Target, lysozyme from Gammaproteobacteria: IERKKYSDEEIAQRWVNDIKVAEKCVNDWANGKNLPQGAFEAAVSITFNVGCSKLKYSTLFKHAKNGDIQAMCDQFPRWKYANGKVLRGLEIRRQKERELCLADLHKS

Starting minibinder: MITEKELEKAKKYVLKEIKEDFEVLKKYKSGSDKWEEQVDNIIMNSYAFAEKYMKKRGYPDKINEAFDLAMESVEKKIEEIEKNQ

In silico complex, binder last:
């Protein structure tokens, strides 16, 4: 039990570090500090899943940099492929991320 | 221990493999949904081909370097296509 608890702490630290890498990517390449909170969280989520290398060139990040939050959020469903095929799990995840991305857009 | 020559070969391989993707992009109006979808497809395919090449050459730790080098040319080509519309 204690060894599992110690191992769980190591796993949690790796998750924190990986999330920080994704957050830095969104801040550096998608103007993350100026995004609404839901859009920021959604961008971090997709970046963690897909990887910074691909997303930093994406139209999703371009819309985010331009402040076009609706257009940014509508890009999420495009990122549903693995090995050239649509994966249902990714498709579902992208839809949830889009909903999160839009959450703060109409709160004024 | 990868040389600059291997990274340049990876770049050339990627650009060769995605040549047709640029021809497809030319069919779409810049800023349209289909244009943006094709741009993202080009990015994903560029990564896949950089990955394939570098894994085959024994340099999986350098996939991102090869991809970034190819993307310098890919982004320039996309801008050129957009400018010519």
């Amino acid at each position: 039990i204690e060894r599992k608890k110690y191992s769980d702490e190591e796993i949690a630290q790796r998750w924190v570090n990986d999330i920080k890498v994704a957050e830095k990517c969104v801040n550096d390449w998608a103007n993350g500090k100026n995004l609404p909170q839901g859009a920021f969280e959604a961008a971090v989520s997709i970046t963690f899943n897909v990887g910074c290398s691909k997303l930093k060139y994406s139209t999703l990040f371009k819309h985010a940099k331009n402040g076009d939050i609706q257009a940014m959020c509508d890009q999420f469903p495009r990122w549903k492929y693995a090995n050239g095929k649509v994966l249902r799990g990714l498709e579902i995840r992208r839809q949830k991320e889009r909903e999160l991305c839009l959450a703060d857009l109409h709160k004024s | 221990m990868i040389t600059e020559k291997e990274l340049e070969k990876a770049k050339k391989y990627v650009l060769k493999e995605i040549k047709e993707d640029f021809e497809v992009l030319k069919k779409y109006k810049s800023g349209s949904d289909k244009w943006e979808e094709q741009v993202d497809n080009i990015i994903m395919n560029s990564y896949a081909f950089a990955e394939k090449y570098m894994k085959k050459r024994g340099y999986p730790d350098k996939i991102n370097e090869a991809f970034d080098l190819a993307m310098e040319s890919v982004e320039k080509k996309i801008e050129e296509i957009e400018k010519n519309q």

All structures and effects on binding described here were predicted computationally, and none was measured in an experiment.

In trial 1, the mutation F67E was made in helix 3 of the starting binder, and computed binding went down sharply. F67 had rested against target residues S53, K54 and Y57, whereas the glutamate variant could not be placed on the target with confidence. A charged group was probably a poor substitute for a nonpolar side chain at this packed position, despite the lysine nearby. The starting design remained the parent.

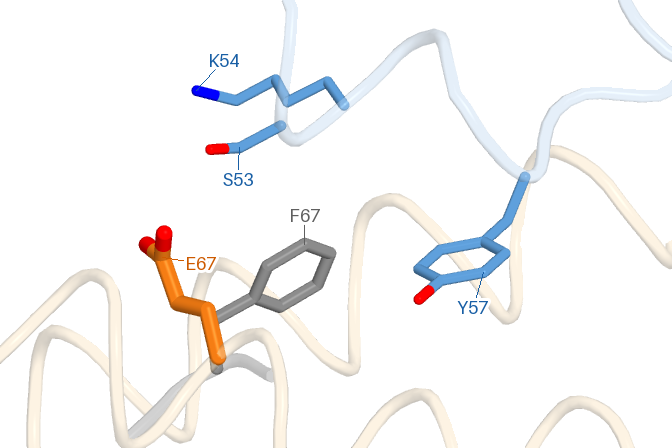
Binder mutation F67E beside target S53, K54 and Y57, with the old side chain in gray, the new one in orange and target residues in blue. Here and below, any dashes link polar atoms that lie close in one sampled model; only those that persist from model to model count as bonds in the text.

Trial 2 introduced M44F in helix 2, which the calculation disfavored. The methionine had packed against target W79, but the phenylalanine lost that contact and only grazed target G84. Both side chains are hydrophobic, so shape was the likely difference: a flexible chain can settle against a tryptophan where a rigid ring may not fit. M44 was retained.

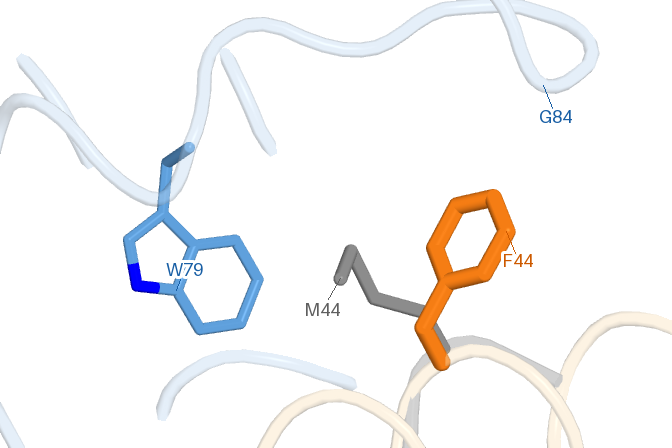
Binder mutation M44F, shown with target W79 and G84.

With E75A in helix 3, tested in trial 3, computed binding went down. Alanine still touched target Y57, as the glutamate had, but contacts shifted elsewhere. Binder E82 gained a salt bridge to target K62, while binder E36 lost its salt bridge to target R78, N64 its hydrogen bond to target S53, and F67 its packing against target Y57. The longer side chain may have helped seat the binder as a whole, and the mutation was dropped.

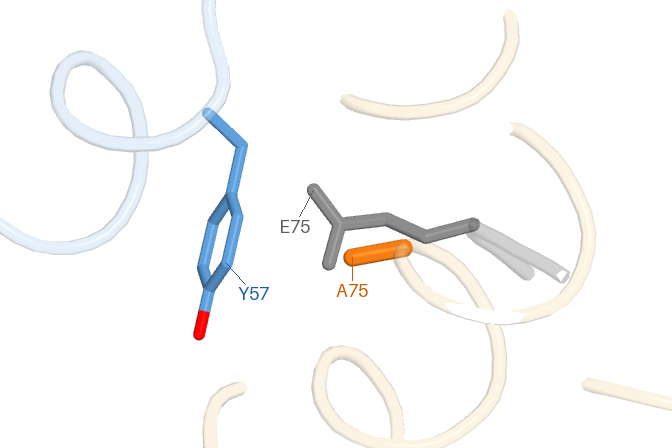
Binder mutation E75A next to target Y57.

The calculation strongly disfavored E36H, the helix 2 mutation of trial 4. In the parent, E36 lay against target T59 and H63, hydrogen-bonded to H63 and Q75, and formed a salt bridge with R78. No reliable complex was obtained with histidine, whose largely neutral ring presumably could not reproduce the reach and charge of glutamate. The parent was unchanged.

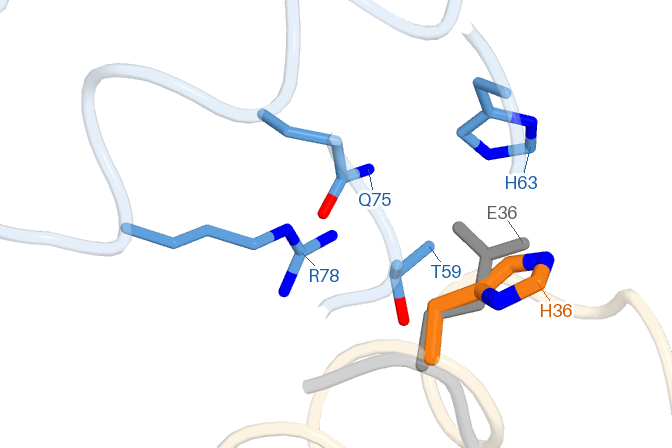
Binder mutation E36H among target T59, H63, Q75 and R78.

Trial 5 placed N64Y in helix 3, and computed binding fell steeply. Asparagine had formed a hydrogen bond with target S53, whereas tyrosine merely leaned against that serine. The result suggested that a bulky ring could not make up for a small, well-placed polar group, and N64 was kept.

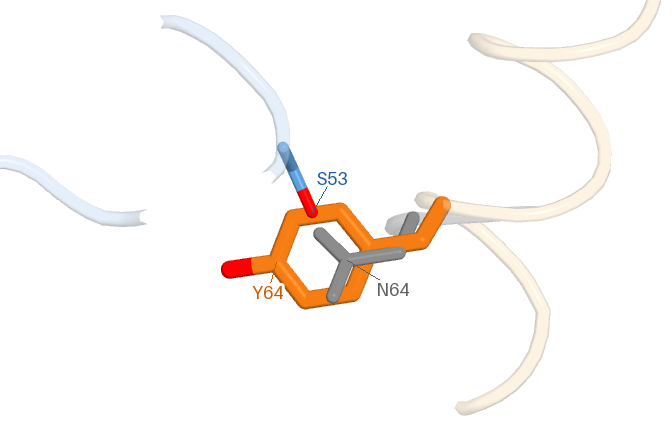
Binder mutation N64Y beside target S53.

D68N, also in helix 3, was disfavored by the calculation in trial 6. The aspartate had made a salt bridge with target K56 and a hydrogen bond with target Y57, and asparagine preserved only the hydrogen bond. Because the two side chains are almost the same size, the missing negative charge was the most plausible cause. The mutation was not adopted.

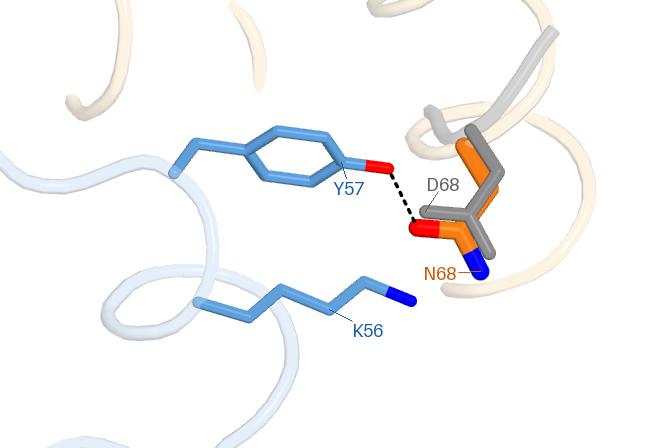
Binder mutation D68N with target K56 and Y57.

In trial 7, F67M was made in helix 3, and computed binding went up. Phenylalanine had contacted target S53, K54 and Y57, while methionine packed against Y57 alone. At the same time, binder Y47 gained a contact with target S53. A slimmer, more flexible side chain may have let its neighbours settle while keeping the nonpolar character that glutamate had lacked. The F67M design became the parent.

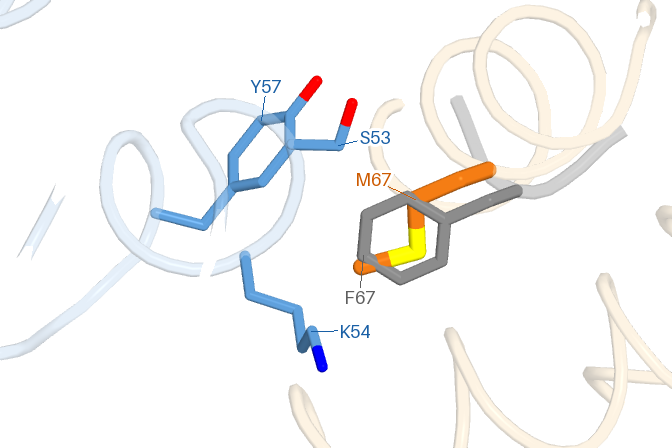
Binder mutation F67M, shown with target S53, K54 and Y57.

Trial 8 tested Y13F in helix 1 and left computed binding essentially unchanged. Neither side chain made a persistent contact with the target, so removing the hydroxyl apparently mattered little to the interface. The parent kept Y13.

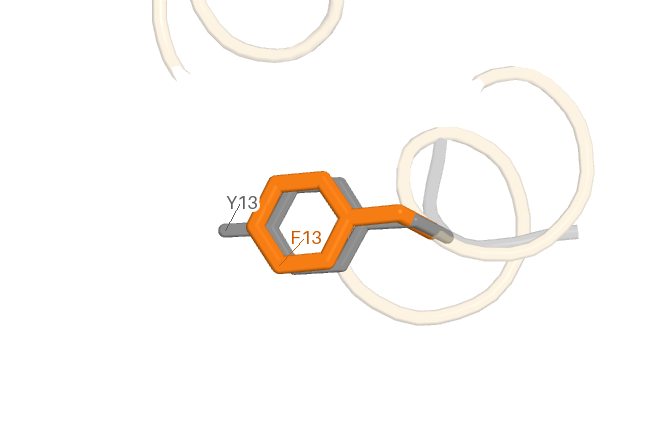
Binder mutation Y13F, with no target residue near enough to be drawn.

E36D in helix 2 lowered computed binding in trial 9. In this parent, E36 packed against target T59 and hydrogen-bonded to target H63 and Q75. Aspartate maintained the contacts with T59 and H63 in part, keeping the packing on the first and the hydrogen bond to the second, but it no longer lay against H63 or reached Q75. With the charge conserved, the loss pointed to side-chain length, and E36 stayed.

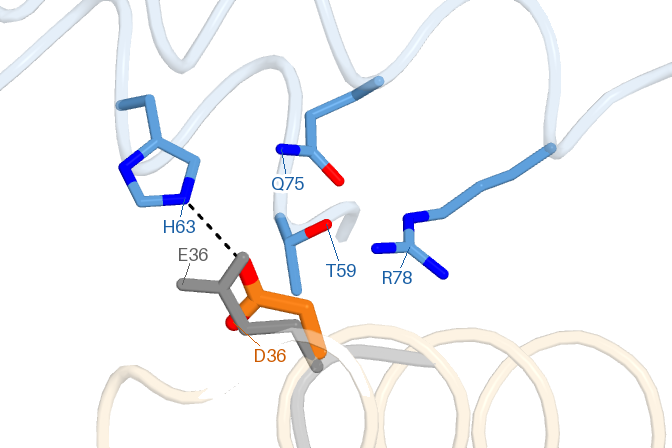
Binder mutation E36D with target T59, H63, Q75 and R78.

In trial 10, E36L at the same position was strongly disfavored. Leucine still touched target T59 but gave up the packing against H63, and its hydrocarbon side chain could form no hydrogen bond to H63 or Q75. Taken with the histidine and aspartate variants, this implied that the site preferred a carboxylate, ideally at the length of glutamate. The mutation was discarded.

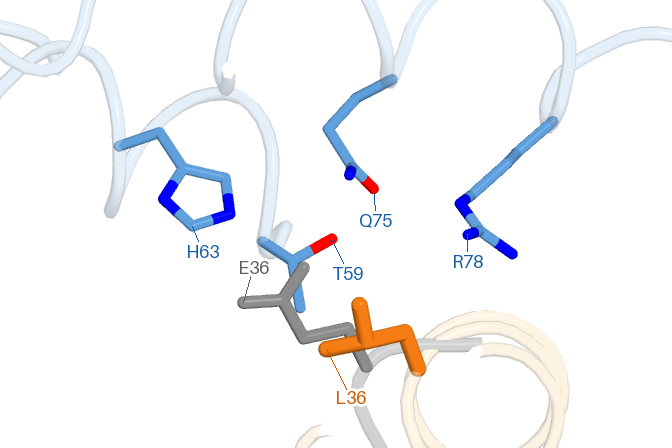
Binder mutation E36L among target T59, H63, Q75 and R78.

Trial 11 repeated D68N, now in the parent carrying F67M, and computed binding went down. This time asparagine hydrogen-bonded to both target K56 and Y57, but the salt bridge between aspartate and K56 was gone. A neutral hydrogen bond to the lysine seemed unable to replace the charge pair, and D68 was again retained.

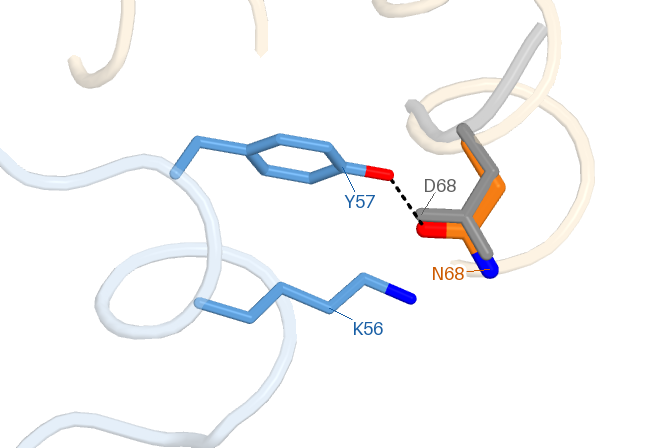
Binder mutation D68N beside target K56 and Y57.

For I43R in helix 2, the mutation in trial 12, computed binding dropped by a large margin. Isoleucine had sat against target K54 and Y57, and the arginine variant had no dependable binding geometry. Its long, positively charged side chain probably crowded this spot and may also have been repelled by K54. The parent stood.

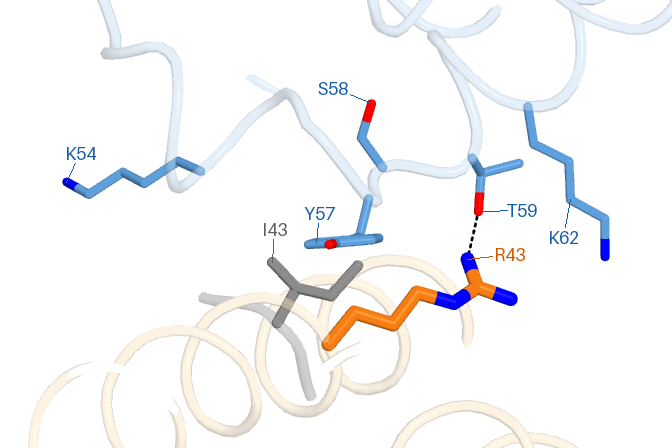
Binder mutation I43R with target K54, Y57, S58, T59 and K62.

Trial 13 introduced D68F in helix 3, which the calculation heavily disfavored. A phenyl ring can supply neither the salt bridge to target K56 nor the hydrogen bond to target Y57 that aspartate had made, and the placement of this variant on the target was uncertain. Losing polarity as well as charge, while adding bulk, could explain why it fared worse than asparagine. It was not carried forward.

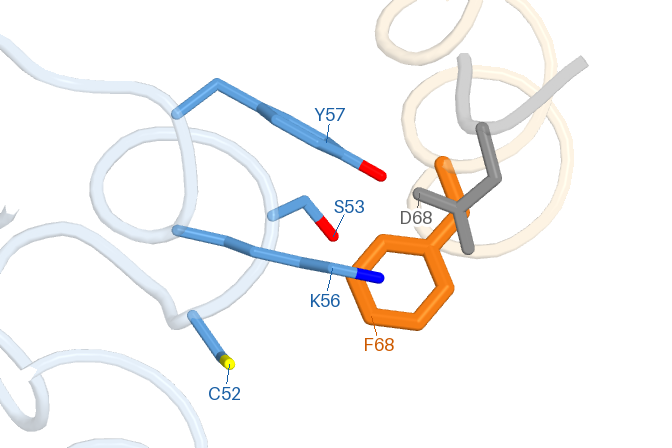
Binder mutation D68F, shown with target C52, S53, K56 and Y57.

Trial 14 introduced I43V in helix 2, which the calculation favored. Valine packed against target K54 and Y57 just as isoleucine had, so the contacts alone did not explain the gain. One possibility was that a branched, nonpolar side chain shorter by one carbon fitted the space more comfortably, consistent with the poor result for arginine. The design carrying F67M and I43V became the parent.

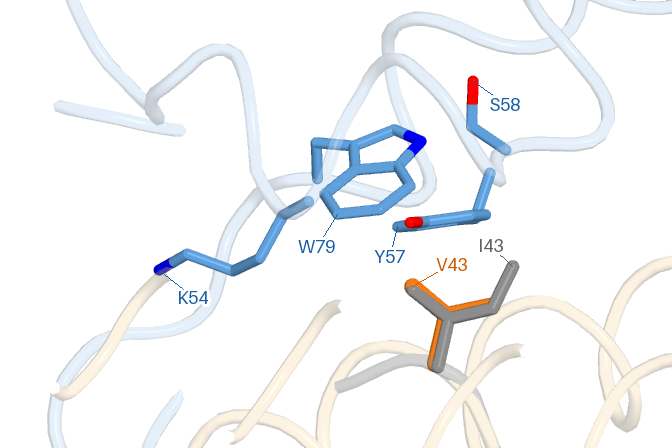
Binder mutation I43V among target K54, Y57, S58 and W79.

With N64L in helix 3, in trial 15, computed binding went far down. In the parent, N64 both touched target S53 and hydrogen-bonded to it, and the leucine variant yielded no trustworthy arrangement of the complex. Leucine is close to asparagine in size but lacks its amide. The missing hydrogen bond, also absent with tyrosine, was therefore the likely common cause, and N64 remained.

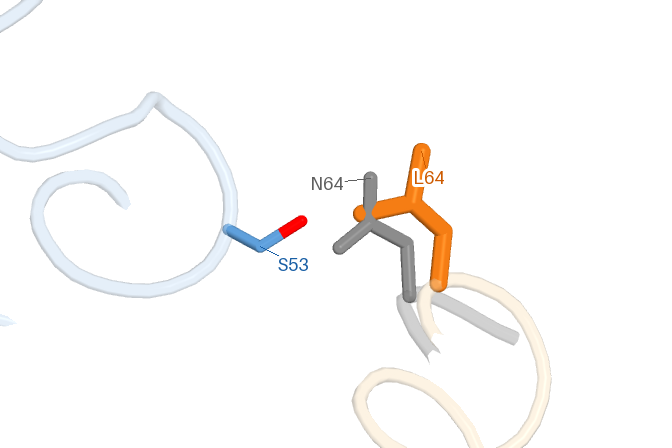
Binder mutation N64L beside target S53, with the variant superimposed on the earlier design's pose.

The calculation was about neutral toward A10S, made in helix 1 in trial 16. Position 10 had no lasting contact with the target as either alanine or serine, which probably left the added hydroxyl with little influence. The mutation was not taken up.

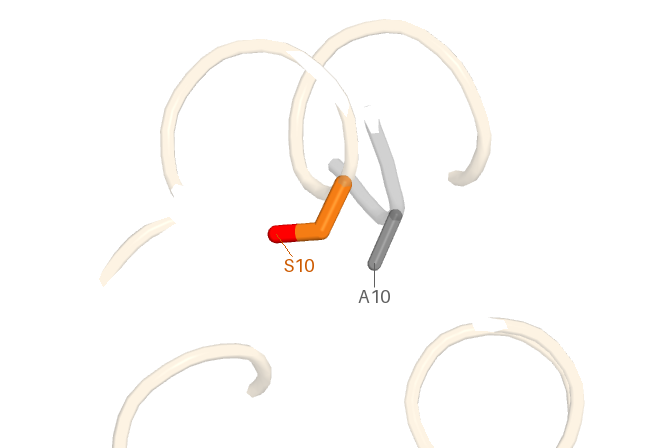
Binder mutation A10S, with no target residue close enough to be shown.

In trial 17, Y47F in helix 2 left computed binding about level with that of the parent. Phenylalanine lay against target S53 and K54, as tyrosine had. The ring thus appeared to provide the contact, with little contribution from the hydroxyl, and Y47 was kept.

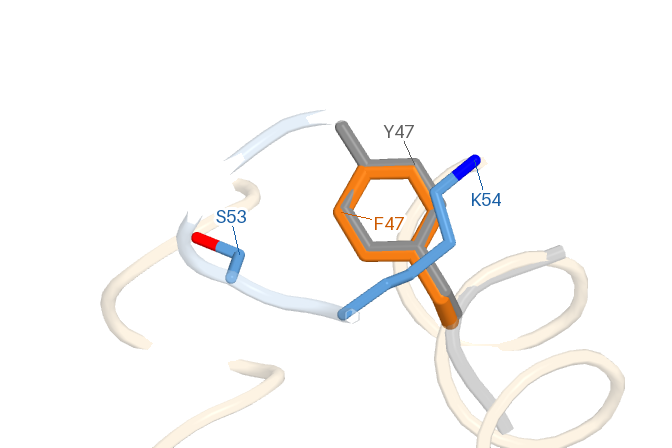
Binder mutation Y47F with target S53 and K54.

The best design overall was that of trial 14, which carried I43V and F67M. The calculation favored it over the starting design, and its interface was predicted with confidence.

Final sequence: MITEKELEKAKKYVLKEIKEDFEVLKKYKSGSDKWEEQVDNIVMNSYAFAEKYMKKRGYPDKINEAMDLAMESVEKKIEEIEKNQ

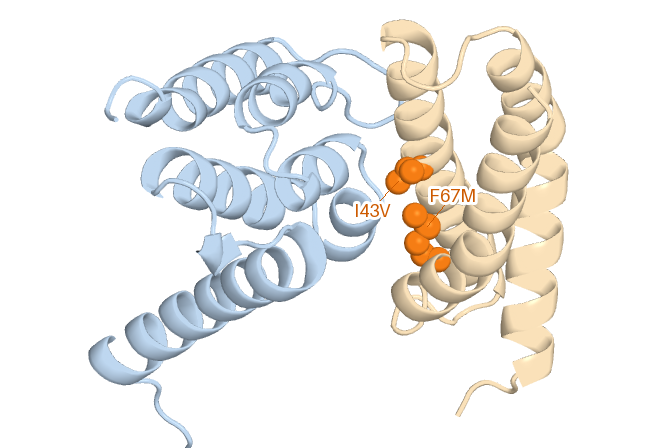
The whole final complex, with the target in pale blue, the binder in pale orange and the side chains changed by I43V and F67M as orange spheres.

Overall, the predictions favored a binder that met this target with helices 2 and 3 and covered target K54, Y57 and W79 with nonpolar side chains of suitable shape. Valine was preferred at binder position 43, against K54 and Y57, and methionine at position 67, against Y57, and at position 44, against W79. Either tyrosine or phenylalanine served at position 47, beside target S53 and K54. Binder M71 and E75 also lay against target Y57, and glutamate was favored over alanine at position 75.

Around this patch, the predictions favored polar groups of the appropriate length and charge. These were glutamate at binder position 36, facing target T59, H63 and R78, aspartate at 68, paired with target K56 and Y57, and asparagine at 64, hydrogen-bonded to target S53. In the final complex, binder D40 also hydrogen-bonded to target T59 and touched W79, binder V39 rested against T59, and binder D33 made a backbone hydrogen bond with target R78. These positions, like M71, were never varied.

The changes to avoid, as judged by computed binding, were the charged residues tried at positions 43 and 67, phenylalanine at 44, a shorter or uncharged side chain at 36, loss of the charge at 68, and hydrophobic or aromatic replacements at 64. The conservative mutations in helix 1, at positions outside the interface, made little predicted difference.